# Shaping a minibinder against a Lokiarchaeota PIN domain

The target is a putative PIN domain protein from a Candidatus Lokiarchaeota archaeon, and the sequence may represent just one domain of it. The binding site is mostly helical, with hydrophobic residues bordered by loops and many acidic side chains.

Target sequence: MKNNSIVIDTGVFIEFLEGSELGTKFEQFLLDNSDIYHYLVSPLVETELKYFFCRKLGIDEAILMIDDFLKDFYIYPESELRNEASRLKCLYPISLAVCYSISIATLNSIPVIFKKEKELKEKLEKLTNEAEIRFIEDI

Starting minibinder, 93 residues: SREELRGLFSLEEIDRLLTREQIQRLRDILARAPTDPEAARQFRELARRMSLAADAGVFKAEDDGLPQEQQIEYQIARIIVKAPYFQFRLAVN

The predicted pose of the binder on its target:
């Protein structure tokens, strides 16, 4: 699983689903890395996507469309992430959702892809000790 | 026009990994859909055909005895084709 698995965070999916220029980088990544077959997401990513898109689609349609989209992803059990996410939240001034995404990567020794955001950029040096952190801007 | 769109994604092409060029053509049709009702109708029909193929297991891998590489290609194709449909729904509500 290690070399064929990757964690994807919310910001990447937003760019992809909205069809931005950054979103096309994620599409290219999928096409260029066809040996990856296990795409993992934290349950908070599901919540964030539904929240973000309900503002544009209404809650009922956002739920249906995000549920359909996420069928091709493995939603990692929240109960397996709590302790590691708590540890990361204690050590770094980053959002809880980011902690959960990094926790999957740390526990499975696999990379995680983020969209560059201020909180991640400012703490990147220390966070690279926790997991292999990749950015959609650089892939 | 209508015949062009019907030939864009045959069932044989859906059974194979969609090319980047075919996905770009779908996105180009989507870009016209908010201001052109015929493009919107054509996009919805094409997206419906692709969704039906996915639901019928054309893109579903694992349990069909397909080689792992083909299963991975189908998974990637399913992920990629859902983005244009999502973008269409955002554009038209």
């Amino acid at each position: 699983m290690k070399n064929n698995s990757i964690v994807i965070d919310t910001g990447v999916f937003i760019e992809f689903l909205e069809g931005s220029e950054l979103g096309t980088k994620f599409e290219q990544f999928l096409l260029d890395n066809s040996d990856i077959y296990h795409y993992l997401v934290s349950p908070l990513v599901e919540t964030e996507l539904k929240y973000f898109f309900c503002r544009k689609l209404g809650i009922d349609e956002a739920i249906l469309m995000i549920d359909d989209f996420l069928k091709d992803f493995y939603i990692y059990p929240e109960s397996e992430l709590r302790n590691e996410a708590s540890r990361l939240k204690c050590l770094y001034p980053i959002s809880l959702a980011v902690c959960y995404s990094i926790s999957i990567a740390t526990l499975n020794s696999i990379p995680v892809i983020f969209k560059k955001e201020k909180e991640l950029k400012e703490k990147l040096e220390k966070l690279t000790n926790e997991a292999e952190i990749r950015f959609i801007e650089d892939i | 026009s209508r015949e062009e769109l019907r030939g864009l994604f045959s069932l044989e092409e859906i059974d194979r990994l969609l090319t980047r060029e075919q996905i770009q053509r779908l996105r180009d049709i989507l870009a016209r859909a908010p201001t052109d009702p015929e493009a919107a109708r054509q996009f919805r029909e094409l997206a419906r055909r692709m969704s039906l193929a996915a639901d019928a297991g054309v893109f579903k891998a694992e349990d069909d005895g397909l080689p792992q590489e083909q299963q991975i290609e189908y998974q990637i194709a399913r992920i990629i084709v859902k983005a244009p449909y999502f973008q269409f729904r955002l554009a038209v509500n």

All structures and binding effects here were predicted by computation, with no experimental measurements.

The binder laid its fifth helix across the site, while its third helix reached the target's E27, L31 and D32. Each candidate made one substitution in the best design so far, called the reference, and was compared with it.

## The middle of helix 5

The first candidate, I79->Y, made the modelled interaction much weaker. In the starting design, I79 rested against the target's F16, D72 and F73. The tyrosine version could not be placed reliably, perhaps because the ring was too large for that space.

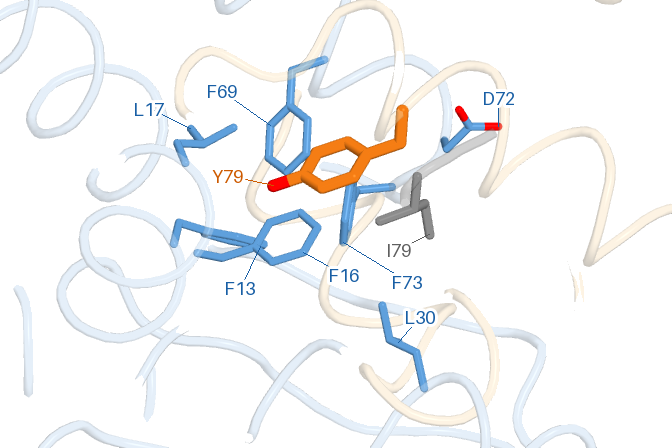
I79->Y overlaid on the earlier pose near target F16, D72 and F73, with the old side chain gray, the new one orange and target residues blue. The close-ups each come from a single predicted structure, whose polar contacts are dashed; the text follows the consensus of the predictions, so the two can differ.

With K82->L, one turn along, the modelled interaction weakened. The lysine had formed salt bridges with the target's D68 and D72 and a hydrogen bond to the D68 backbone. Leucine can offer neither kind of bond, though the candidate's pose was too uncertain to show what replaced them.

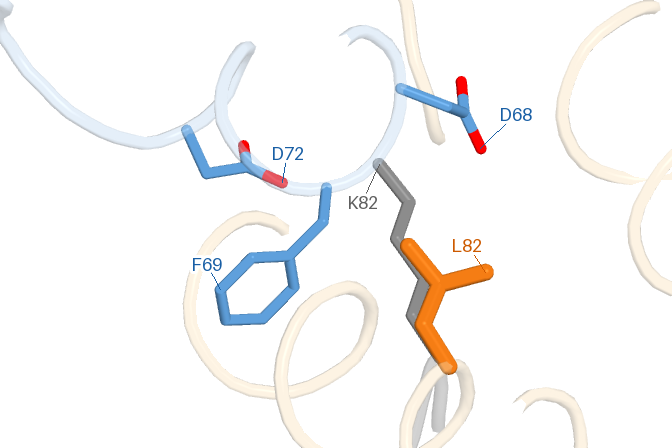
K82->L beside target D68, F69 and D72.

P84->Y strengthened the modelled interaction. The proline had no consistent contact, whereas tyrosine lay against the target's E27 and hydrogen-bonded to it. That gain, and possibly the removal of a proline from a helix, seemed to outweigh the loss of binder I80's contact with target L30. This candidate became the reference.

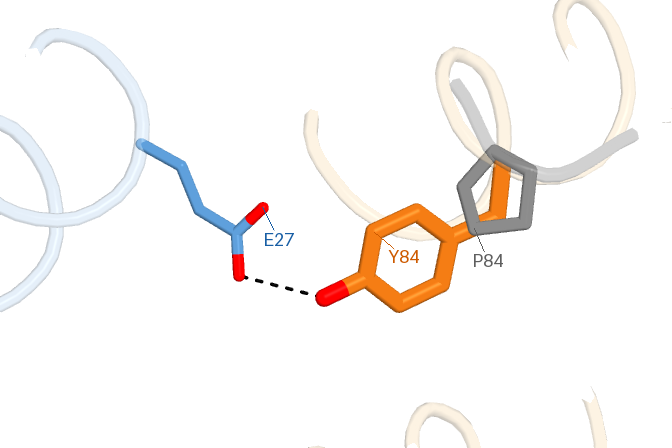
P84->Y next to target E27.

## Along helix 5, from Q68 to Q87

Q68->R, early in the helix, left the modelled interaction about the same. Glutamine had grazed the target's Y37, and arginine settled against it more fully, with no evident benefit.

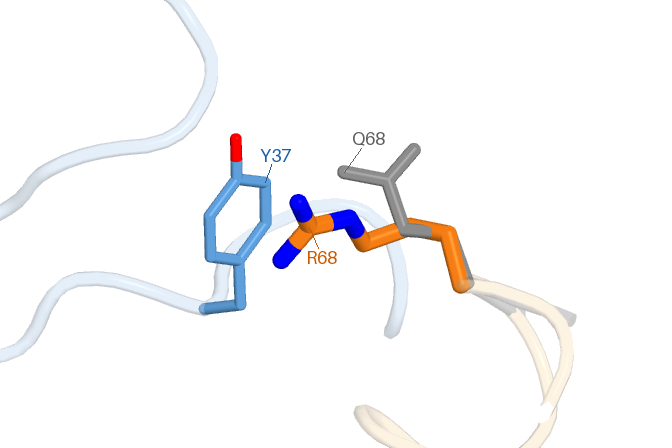
Q68->R beside target Y37.

Toward the other end, Q87->R made little difference to the modelled interaction. Both side chains touched the target's E18 and G19 and hydrogen-bonded to its F16 backbone. Arginine added a salt bridge to target E27, which may have been worth little because binder R27 already paired with that residue.

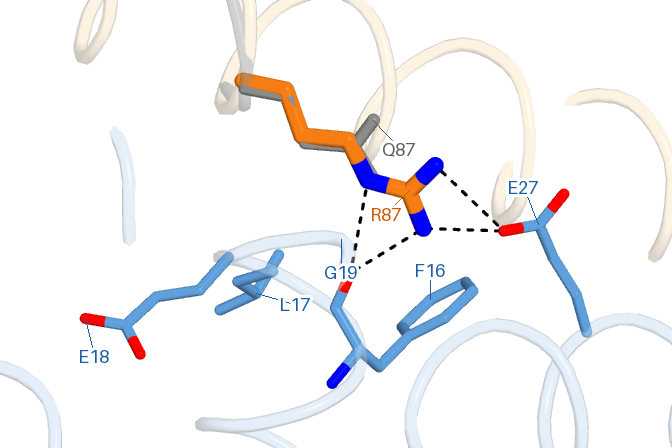
Q87->R among target F16, E18, G19 and E27.

After A83->P, the modelled interaction was far weaker. Alanine had sat against the target's F16, and the proline candidate had no dependable pose. Proline lacks the backbone hydrogen used in helical hydrogen bonds, so it may have distorted this stretch.

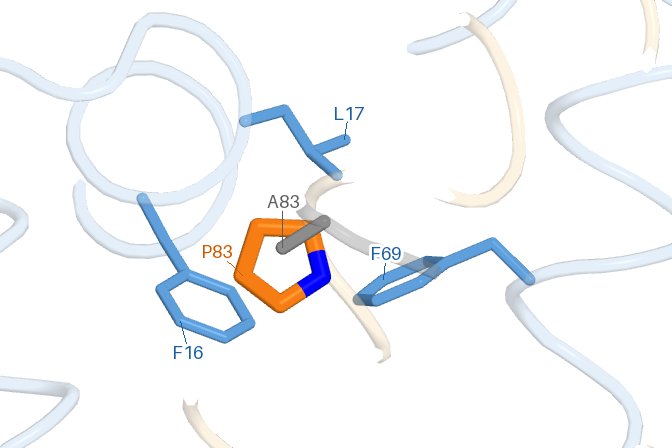
A83->P overlaid on the earlier pose, near target F16, L17 and F69.

The modelled interaction held steady with K82->Y. Tyrosine gave up the lysine's salt bridges but kept contact with the target's D68 and F69, and the backbone hydrogen bond moved from target D68 to M65. Charge therefore appeared dispensable here. Leucine, tried before Y84 was present, may have lacked the reach and hydrogen bonding that lysine and tyrosine share.

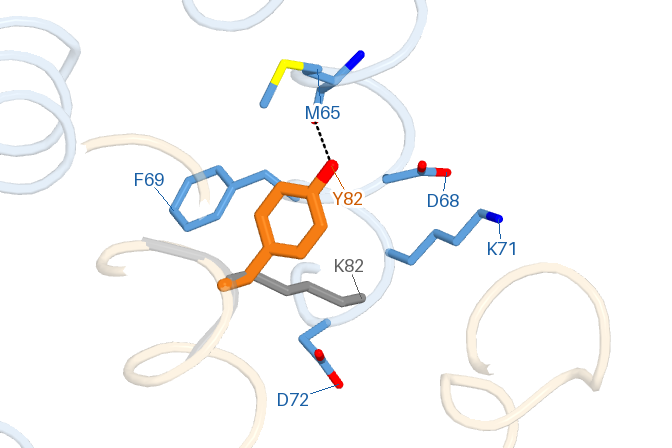
K82->Y near target M65, D68, F69 and D72.

## Helix 4 and the target-facing side of helix 5

A47->S, in helix 4, had no appreciable effect on the modelled interaction. Neither residue made lasting contact with the target. Binder Q75 lost its hydrogen bond to the target's Y37 backbone, apparently at little cost.

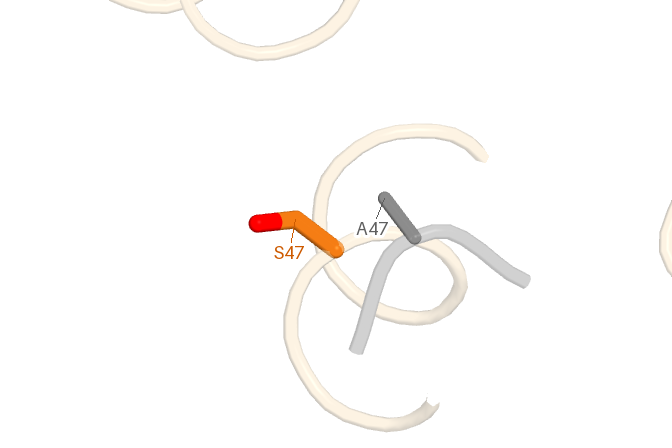
A47->S, with no target residue close enough to draw.

Back on helix 5, I72->V left the modelled interaction essentially unchanged. Valine touched the target's S34 and Y37 as isoleucine had, suggesting that the extra carbon contributed little. The Q75 bond to target Y37 disappeared again, as did binder I79's contact with target Y39.

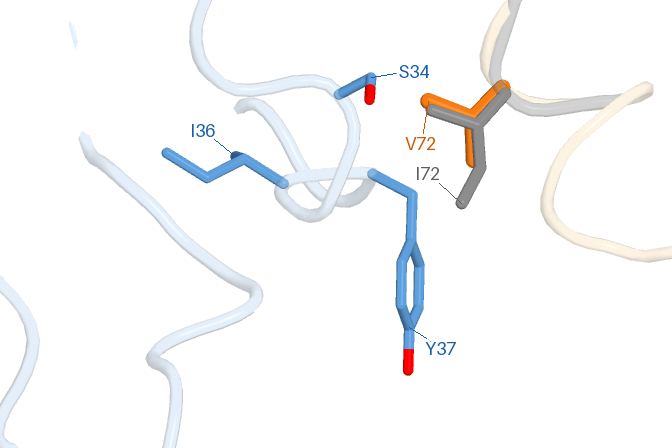
I72->V beside target S34, I36 and Y37.

A83->W weakened the modelled interaction sharply. Where alanine touched only the target's F16, tryptophan also reached L17 and E27 and hydrogen-bonded to the F16 backbone. But binder I79 lost contact with target Y39, Y84 no longer lay against target E27, and Q87 lost its own bond to F16. The large ring probably made room at its neighbors' expense.

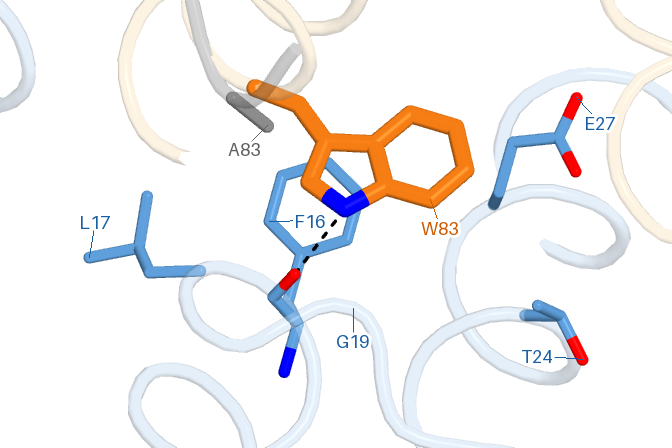
A83->W among target F16, L17, G19, T24 and E27.

## Helices 3 and 4, and the patch at target F16

For R20->L, in helix 3, the modelled interaction stayed much as it was. In this reference the arginine only brushed the target's Q28, L31 and D32, and leucine brushed L31 alone. There was seemingly little to lose.

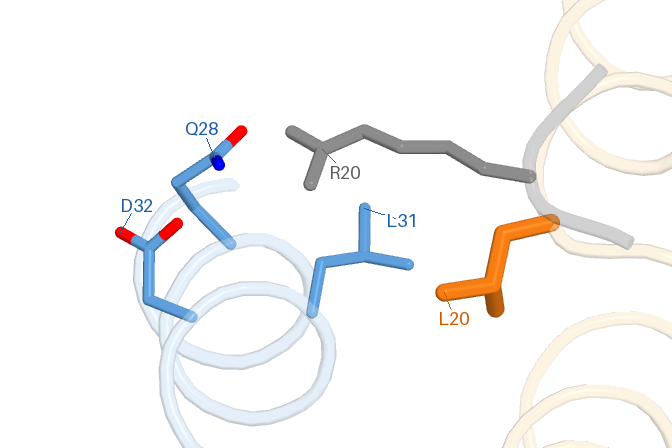
R20->L near target Q28, L31 and D32.

A54->S produced no real change in the modelled interaction. This helix 4 position had no regular target partner with either side chain, leaving the new hydroxyl nothing to bond with across the interface.

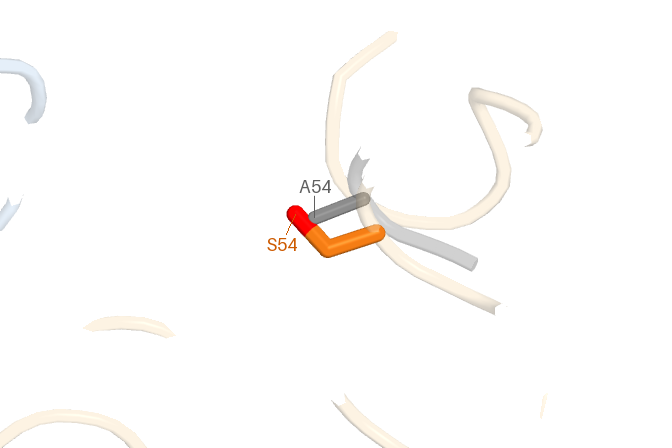
A54->S with the old binder overlaid on the new pose and no target residue close enough to draw.

A much weaker modelled interaction followed A83->F. Phenylalanine kept alanine's contact with the target's F16 and added E27, but binder I80 and Y84 stopped resting against E27, and I79 lost target Y39. As with tryptophan, bulk seemed to disturb the surrounding fit.

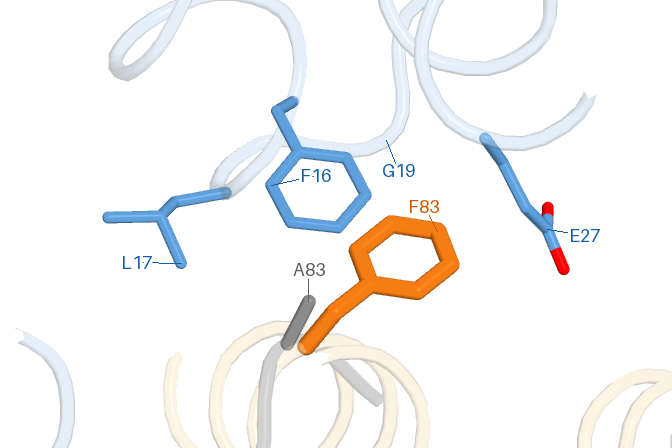
A83->F near target F16, L17, G19 and E27.

## The target's S34 loop and Y39 strand

With I72->N, the modelled interaction became much stronger. Asparagine retained isoleucine's contacts with the target's S34 and Y37 and added a hydrogen bond to the S34 backbone. Binder I76 also gained contact with target L31, although Q75 lost its Y37 bond and R78 no longer lay against target D72. Since valine had changed little, the benefit plausibly came from an amide that could bond to the loop. This candidate, carrying Y84 and N72, became the reference.

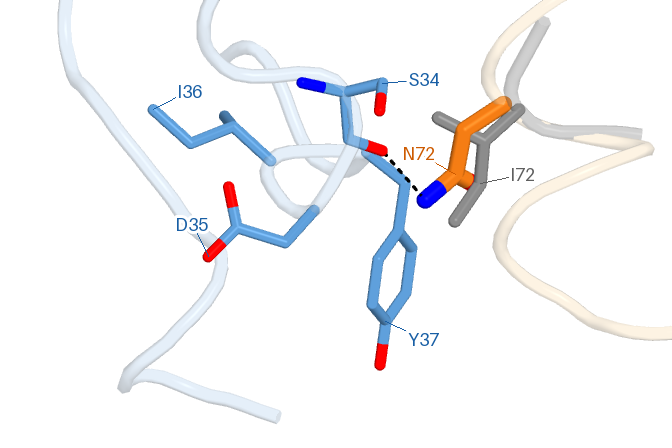
I72->N beside target S34, D35, I36 and Y37.

One turn along, Q75->E left the modelled interaction far weaker. Glutamine had touched the target's Y39 and hydrogen-bonded to its D72 backbone, while glutamate merely skimmed Y37. Binder R78 regained contact with D72, but I76 lost target L31. Glutamate's side chain cannot donate a hydrogen bond, and its charge was probably unwelcome near an aspartate.

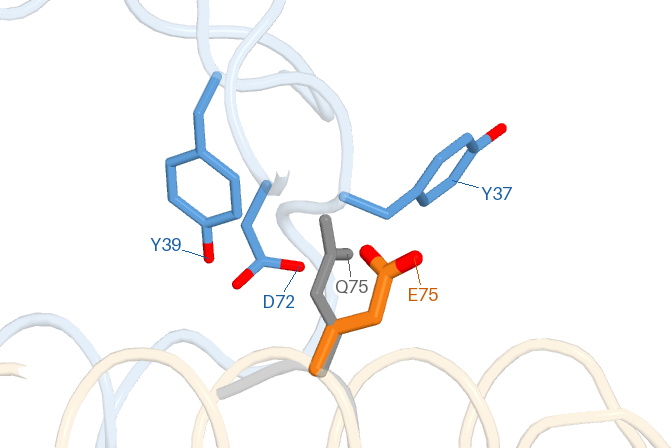
Q75->E near target Y37, Y39 and D72.

## The hydrophobic pocket at target F53

F86->Y, late in helix 5, greatly weakened the modelled interaction. Phenylalanine had nestled among the target's L17, F53, L57, M65 and I66. Tyrosine kept only M65 and hydrogen-bonded to target D68 instead, suggesting that the pocket could not accommodate a hydroxyl. Binder Q75 and R78 gained contact with target D72, but K82 lost its salt bridge there, and N72 and I76 lost close contact with target S34 and L31, respectively.

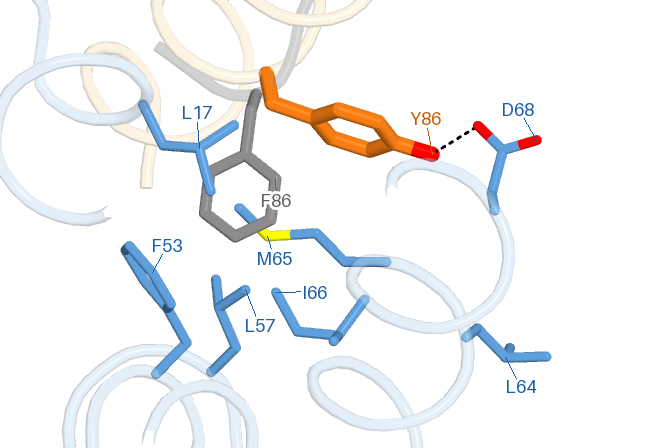
F86->Y near target L17, F53, L57, M65, I66 and D68.

## The rim from target E27 to S34

The modelled interaction weakened greatly with R20->K. In the current reference, this helix 3 arginine lay against the target's L31, hydrogen-bonded to its backbone and formed a salt bridge with D32. Lysine made only glancing contact with Q28, L31 and D32, and binder I76 lost L31 too. Charge alone apparently could not replace arginine's broader bonding group. The earlier tolerance of leucine may reflect how loosely R20 was engaged before N72 arrived.

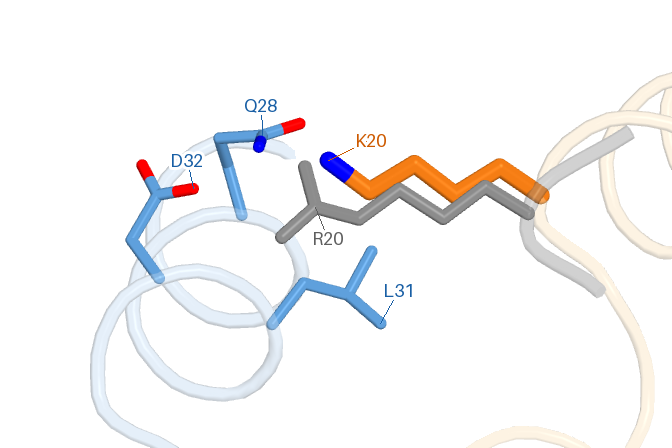
R20->K beside target Q28, L31 and D32.

E69->R, early in helix 5, kept the modelled interaction about level. Glutamate had no stable target contact, and arginine hydrogen-bonded to the target's S34. The contacts do not explain why that bond brought no gain.

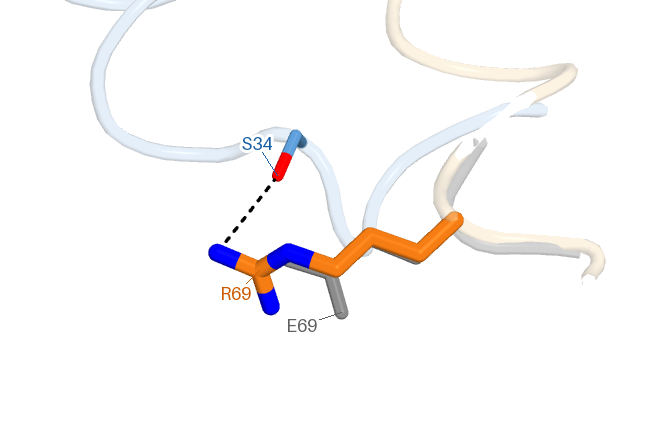
E69->R next to target S34.

R27->F, in helix 3, made the modelled interaction much weaker. The salt bridge to the target's E27 vanished, and phenylalanine found no partner. Binder R20 also lost its hold on target L31 and D32, so the arginine may have helped position the whole helix. New contacts from binder Q75 to target D72 and from I79 to target F69 did not compensate.

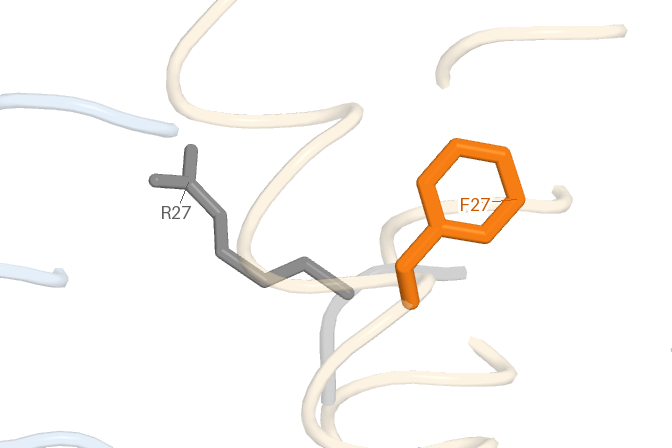
R27->F with the old binder overlaid on the new pose and no target residue close enough to draw.

## What this target wants

The best design overall combined P84->Y and I72->N. Its modelled interaction was much stronger than the starting design's, and its interface was predicted with confidence.

Final sequence: SREELRGLFSLEEIDRLLTREQIQRLRDILARAPTDPEAARQFRELARRMSLAADAGVFKAEDDGLPQEQQNEYQIARIIVKAYYFQFRLAVN

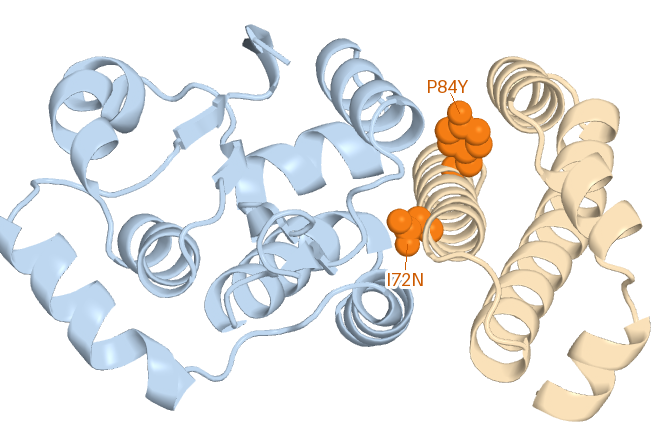
The final complex, with the target pale blue, the binder pale orange and the substituted side chains Y84 and N72 as orange spheres.

The predictions favor a closely fitted hydrophobic face on binder helix 5: phenylalanine at 86 in the pocket by target F53, isoleucine at 79 against target F16 and F73, and a small alanine at 83. Binder I76, I80 and L90 extended that face, though they were never varied.

Around it, the predictions favor specific polar partners. These are asparagine at 72 for the target's S34 backbone, glutamine at 75 for its D72 backbone, and tyrosine at 84 for its E27. Position 82 accepted lysine or tyrosine, both long and able to hydrogen-bond. On helix 3, arginines at 20 and 27 suited target D32 and E27.

The predictions argue against aromatic rings or proline at 83, tyrosine at 79 or 86, leucine at 82, an acid at 75, and lysine at 20 or phenylalanine at 27 in the final design. Extra contacts from arginines at 68, 69 and 87 brought no clear predicted gain, and new contacts at 83 and 86 did not make up for disturbing the existing fit.